Side-chain swaps in a nanobody against a TUDOR domain protein

The target, Hypervirulence associated protein TUDOR domain-containing protein: MSEEFKQGDKVEWKTSQGKTTGEVEKKLTSPTEIKGHHVAASKDHPEYLVKSEKTGKEAAHKPDALDKVEE

The starting binder, a nanobody: QVQLVETGGGLVQPGGSLRLSCTASGFDFSYYAMNWVRQAPGKGLEWLSRIKGSDGTTKYADSVKGRFTISRDNAKNTLYLQMNSLQPDDTAVYFCARNGLYATTNVKGLASWGQGTQVTVSS

The site includes the target's acidic N-terminal stretch around E3, E4 and F5, a loop carrying H45 and P46, and a short helix, P63 to A65, with D67 just beyond. The binder's CDR1 meets the loop, CDR2 the helix, and CDR3 the N-terminal stretch. Numbering runs sequentially along each chain, without an antibody scheme.

All structures and binding effects here come from computation, not measurement. Each step makes one or more swaps in the incumbent, the best binder so far.

1. Q: Binder K52 rests against target D64 and forms a salt bridge with D67. Binder D55 grazes target K14, and binder T105 has no steady partner. Does K52->R + D55->E + T105->R improve binding? A: No, predicted binding is worse. The variant has no reliable pose, and the blame cannot be assigned to any one swap.

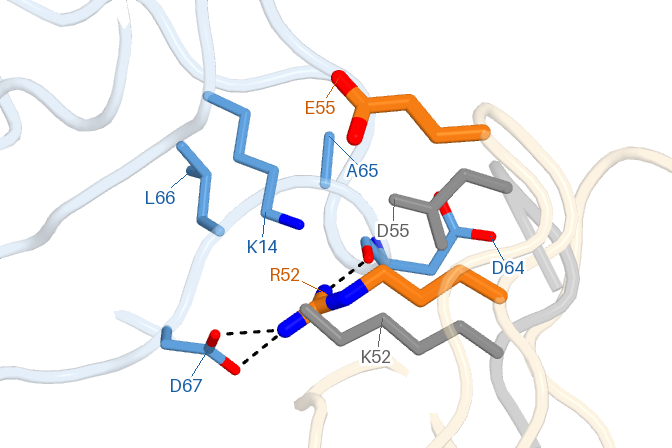
K52->R and D55->E near target K14, D64 and D67, with old side chains gray, new ones orange and target residues blue. Each close-up shows one of several predicted models, with close polar atoms joined by dashes; a bond that most other predictions lack is treated as absent in the text.

2. Q: Binder Y31 lies against target H45 and P63 and hydrogen-bonds to the P46 backbone. Does Y31->T strengthen binding? A: No, computed binding gets weaker, and the pose is uncertain. Threonine keeps a hydroxyl but probably lacks the reach and broad face of the ring.

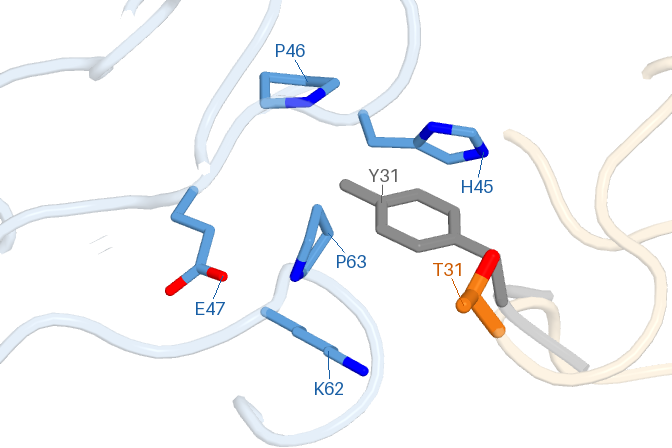
Y31->T laid onto the incumbent's pose, near target H45, P46 and P63.

3. Q: Binder Y102 touches target S2 through F5 and hydrogen-bonds to the S2 backbone. Does Y102->L make the binder stickier? A: Yes, it is predicted to be far stickier, and becomes the incumbent. L102 contacts target E4, F5 and K68 and makes a backbone-to-backbone hydrogen bond with E3, while binder L101 reaches target Y48. The smaller hydrophobic side chain may let CDR3 settle closer along the target chain.

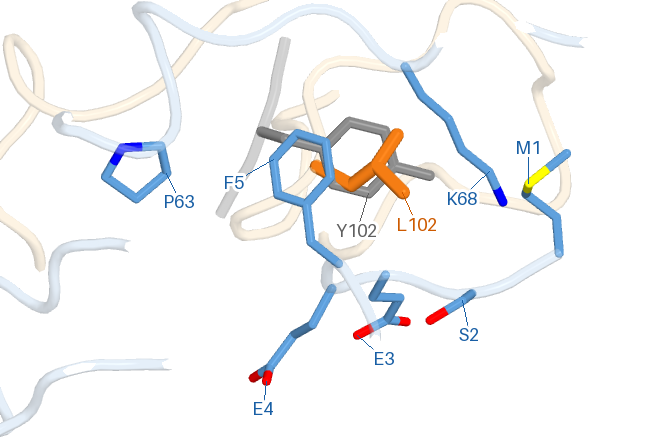
Y102->L among target S2, E3, E4, F5 and K68.

4. Q: Binder N106 rests on target M1. Following N106->W, how does the binder compare with the incumbent? A: Its modelled binding is far worse. Tryptophan finds no lasting contact, and binder Y31 loses a hydrogen bond to the target's H45 backbone. The large ring may not fit where a small amide does.

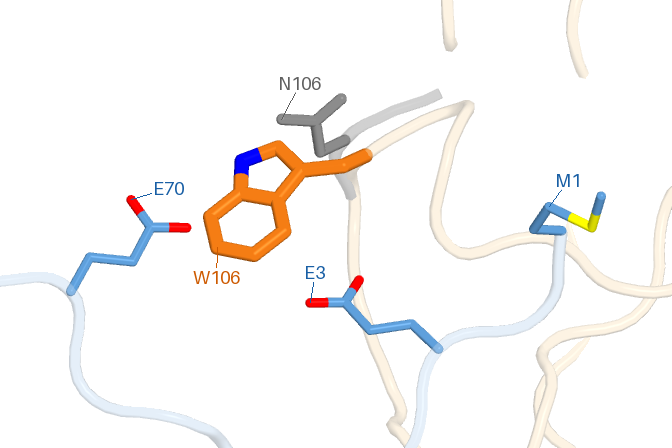
N106->W with target M1, E3 and E70.

5. Q: Suppose L102->H replaces the leucine lying against target E4, F5 and K68. What happens to binding? A: It is expected to weaken. Histidine touches target E3, E4 and F5 but loses K68 and the backbone bond to E3. A polar ring seems less suited to this spot than an aliphatic side chain.

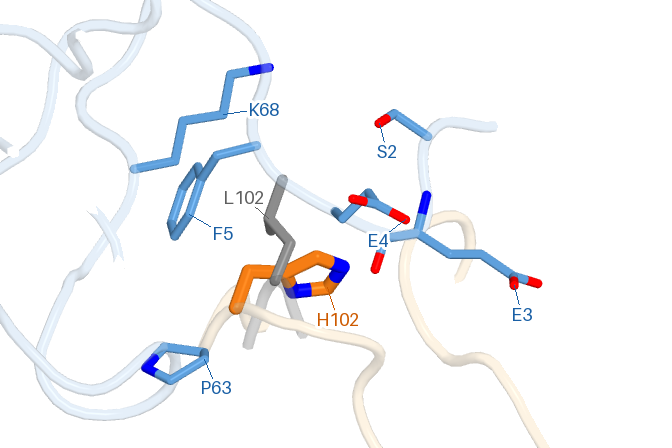
L102->H beside target E3, E4, F5 and K68.

6. Q: Binder K52 hydrogen-bonds to the target's D64 backbone and pairs with D67. Does K52->H make it bind better? A: No, predicted binding is far worse, with no dependable pose. Histidine is shorter and mostly neutral, so it probably cannot replace lysine's salt bridge.

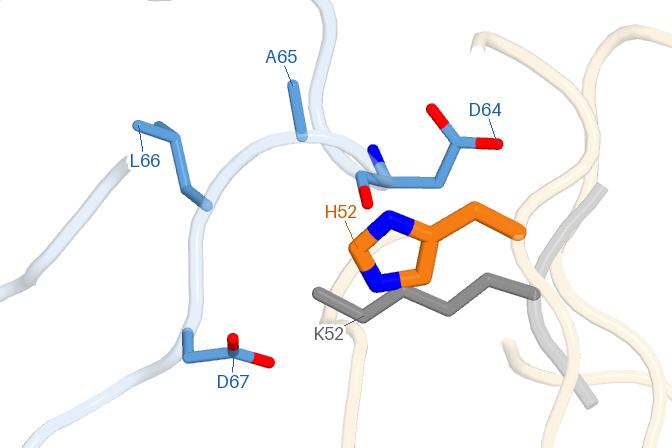
K52->H near target D64 and D67.

7. Q: Binder L101 sits among target E4, P46, Y48 and P63, its backbone bonded to that of E3. Does L101->I strengthen binding? A: No, computed binding gets weaker. Of those partners, isoleucine keeps only P46 and P63, and CDR1 loses hydrogen bonds to target H45. Both side chains are hydrophobic, so branching nearer the backbone is the likely problem.

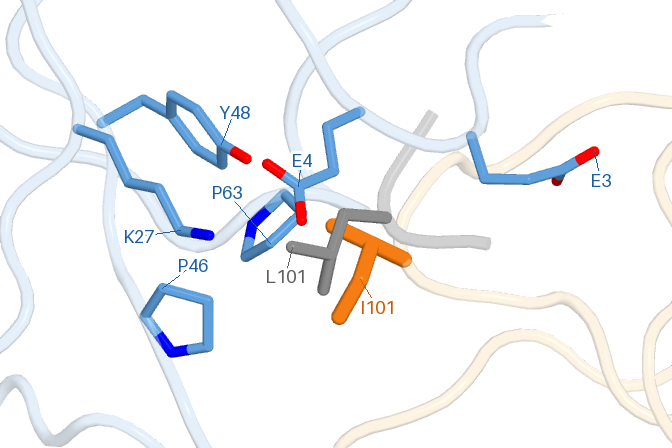
L101->I among target E3, E4, P46, Y48 and P63.

8. Q: Binder G100 only brushes target E3. Does G100->S make the binder stickier? A: No, it is modelled as less sticky. Serine adds a hydrogen bond to the target's E3 backbone, but binder L101 leaves target Y48 and binder Y31 loses its bond to target H45. Glycine may allow a loop shape worth more than the new bond.

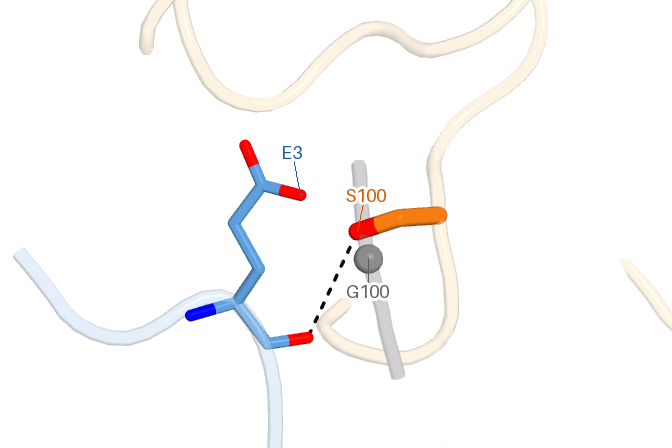
G100->S next to target E3.

9. Q: Binder K52 engages target D64 and D67. After K52->Y, how does the binder compare with the incumbent? A: It is predicted to bind far worse, and no trustworthy pose emerges. As with histidine, a ring seems a poor substitute for a flexible positive charge beside these aspartates.

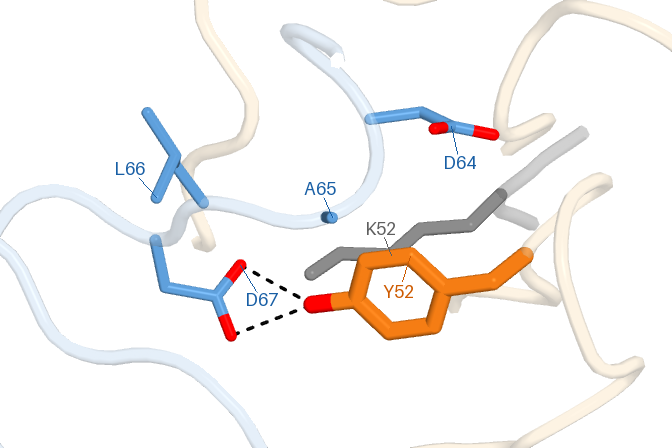
K52->Y alongside target D64 through D67.

10. Q: Binder S54 contacts target D64, binder G56 has no stable partner, and binder L102 lines target E3 to F5. Suppose S54->E + G56->H + L102->Y is introduced. What happens? A: Binding is expected to weaken sharply, and the pose is unresolved. Tyrosine undoes the favorable swap of step 3, and glutamate may repel target D64, but their shares cannot be separated.

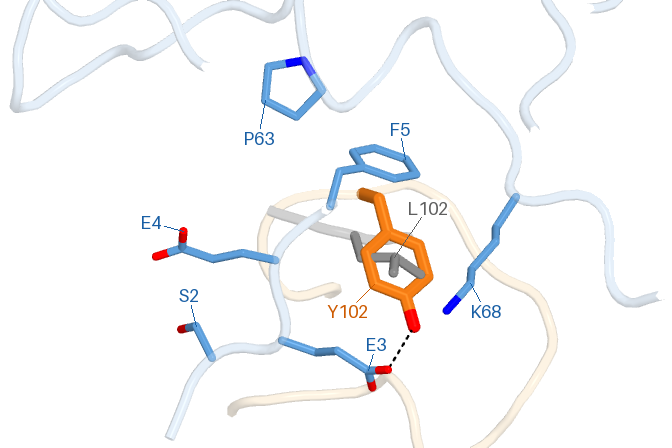
L102->Y near target E3, E4, F5 and K68.

11. Q: Binder Y31 touches target H45, P46, K62 and P63, binder R50 pairs with target D67, and binder L102 lies by target F5. Does Y31->E + R50->P + L102->N improve binding? A: No, computed binding is far worse, without a credible pose. Losing an aromatic face, a positive charge and a hydrophobic contact could each matter, and proline might distort the binder.

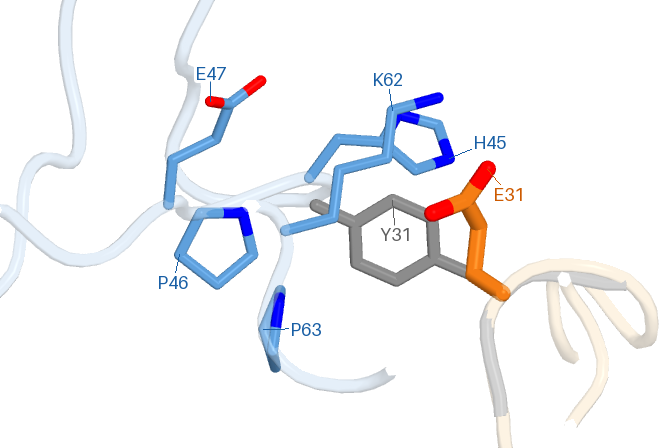
Y31->E laid onto the incumbent's pose, near target H45, P46, K62 and P63.

12. Q: Does N106->I, replacing the asparagine against target M1, strengthen binding? A: No, predicted binding gets weaker. Isoleucine makes no steady contact, binder Y31 loses its bond to target H45, and binder L101 leaves target Y48. Both hydrophobic replacements lose M1, suggesting that a small polar residue suits this position.

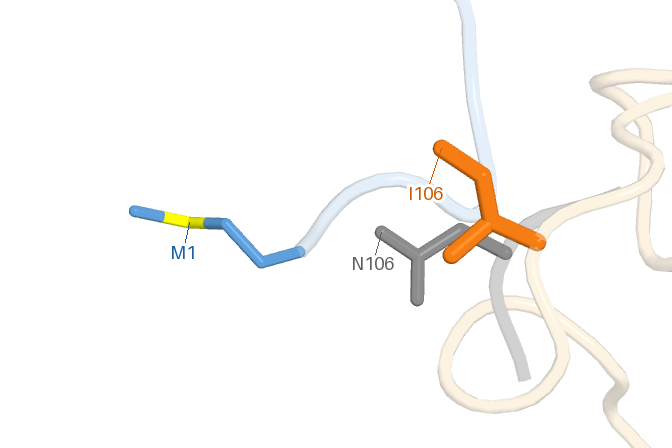
N106->I with target M1.

13. Q: Binder D55 forms a salt bridge with target K14 in the incumbent. Does D55->E make the binder stickier? A: Yes, it is computed to be stickier, and E55 joins L102 in the incumbent. Its backbone hydrogen-bonds to target D64, though their negative charges sit close together. The bridge to target K14 disappears, as does the one from binder R50 to target D67, so the contacts do not readily explain the gain.

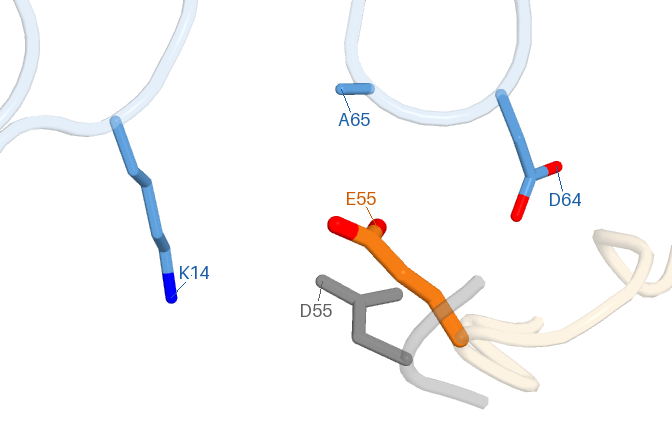
D55->E near target K14, D64 and A65.

14. Q: Binder G53 and S54 offer backbone hydrogen bonds to target D64, while binder L102 lines target S2 to F5. Following G53->L + S54->F + L102->R, how does the binder compare? A: Its predicted binding is far worse than the incumbent's, and it cannot be placed with confidence. Bulky residues may crowd the CDR2 turn, though losing the leucine could also contribute.

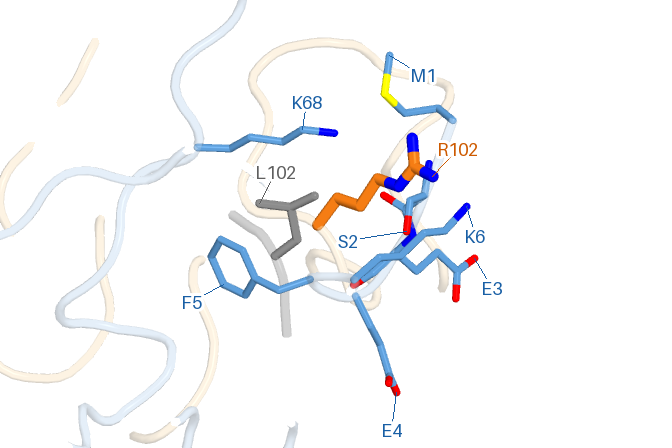
L102->R laid onto the incumbent's pose, near target E3, E4, F5 and K68.

15. Q: Binder G109 skims target M1 and E3. Suppose G109->K is introduced. What happens to binding? A: It is expected to weaken. Lysine leans on target E3 without forming a salt bridge, while binder L102 and N106 lose target S2 and M1, respectively. The added contact may not repay that disturbance here.

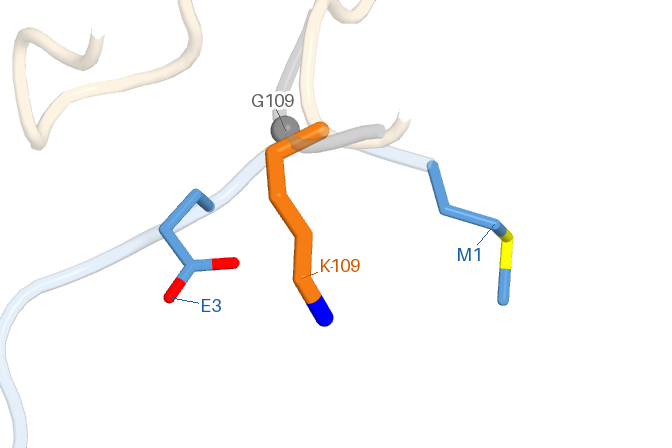
G109->K beside target M1 and E3.

16. Q: Binder K52 holds target D64, L66 and D67, while binder L102 lines the target's N-terminal stretch and binder G109 grazes it. Does K52->R + L102->Y + G109->L improve binding? A: No, modelled binding is far worse. In a shifted pose, R52 keeps the salt bridge but loses target L66, Y102 reaches target Y48 but loses the backbone bond to E3, and L109 makes little contact. Step 3 makes tyrosine a suspect, though not the only one.

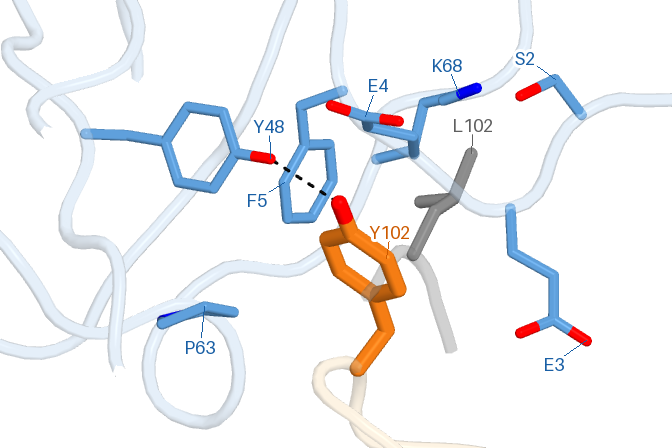
L102->Y among target E3, F5, Y48 and P63.

17. Q: The backbones of binder E55 and L101 bond to target D64 and E3, respectively, and binder G109 brushes target M1 and E3. Does E55->T + L101->I + G109->R strengthen binding? A: No, predicted binding gets much weaker. The pose moves, T55 touches target A65, and R109 forms a salt bridge with target E3. Binder positions 101 and 102 both lose their backbone bonds to E3, which may outweigh the new charge pair.

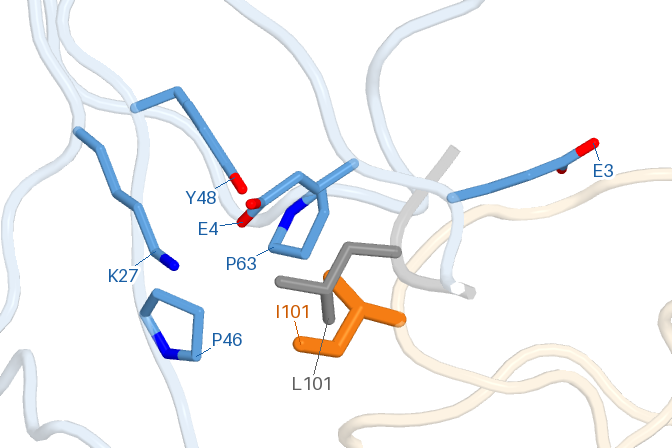
L101->I near target E3, P46, Y48 and P63.

18. Q: Binder D28 hydrogen-bonds to target H45, binder A33 has no steady contact in the incumbent, and binder G109 skims target M1 and E3. Does D28->E + A33->S + G109->K make the binder stickier? A: Yes, it is predicted to be stickier, and takes over as incumbent. The pose shifts: S33 hydrogen-bonds to target D64 through backbone and side chain, K109 rests on target E3, and E28 only grazes target H45, which binder Y32 now meets. Serine is a plausible contributor, since G109->K alone ranks worse, but no variant isolates it.

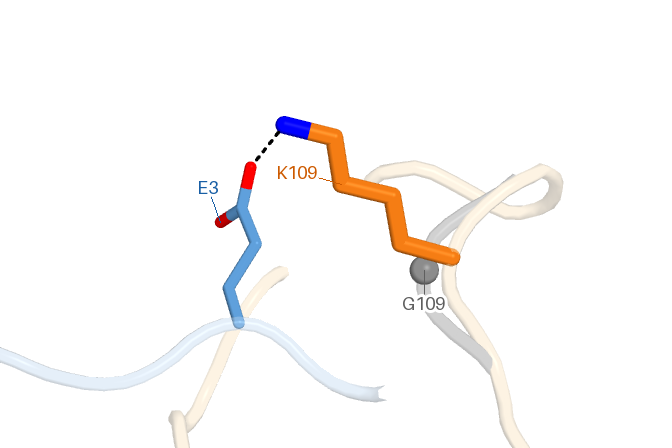
G109->K near target E3, with the old binder laid onto the new pose.

The best design overall comes from step 18. It carries D28->E + A33->S + D55->E + Y102->L + G109->K, has a confidently modelled interface, and is predicted to bind far better than the start.

Its sequence: QVQLVETGGGLVQPGGSLRLSCTASGFEFSYYSMNWVRQAPGKGLEWLSRIKGSEGTTKYADSVKGRFTISRDNAKNTLYLQMNSLQPDDTAVYFCARNGLLATTNVKKLASWGQGTQVTVSS

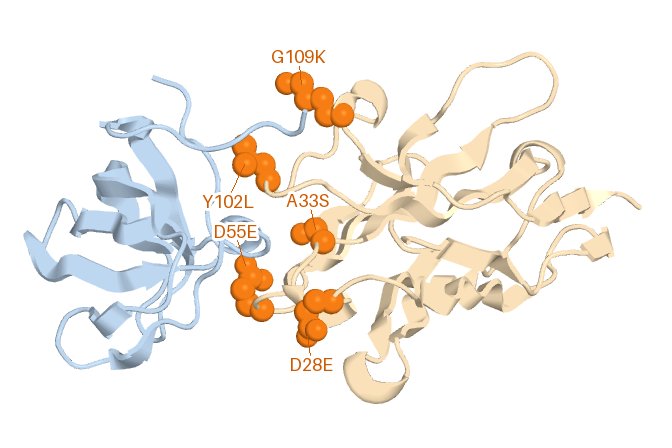
The whole final complex, with the target pale blue, the binder pale orange and side chains that differ from the start as orange spheres.

What does this target want from a binder? At target D64 and D67, the predictions favor hydrogen-bond donors and a flexible positive charge. Binder K52 supplies the charge, while the small residues S33, G53 and S54 gather around target D64. They also favor glutamate over aspartate at binder position 55, for unclear reasons.

Across the rest of the site, the predictions favor closely fitted shapes: binder Y31's aromatic ring against target H45 and P63, binder L101 against target P46 and P63, and binder L102 beside target E4 and F5. Glycine at binder position 100 and asparagine at 106 outrank the replacements tried.

In the binder, the predictions argue against rings at 52 or 102, threonine at 31, isoleucine at 101, large hydrophobic residues at 106 and, less certainly, bulk at 53 and 54. Even on this acidic site, an extra positive charge or hydrogen bond does not guarantee better predicted binding.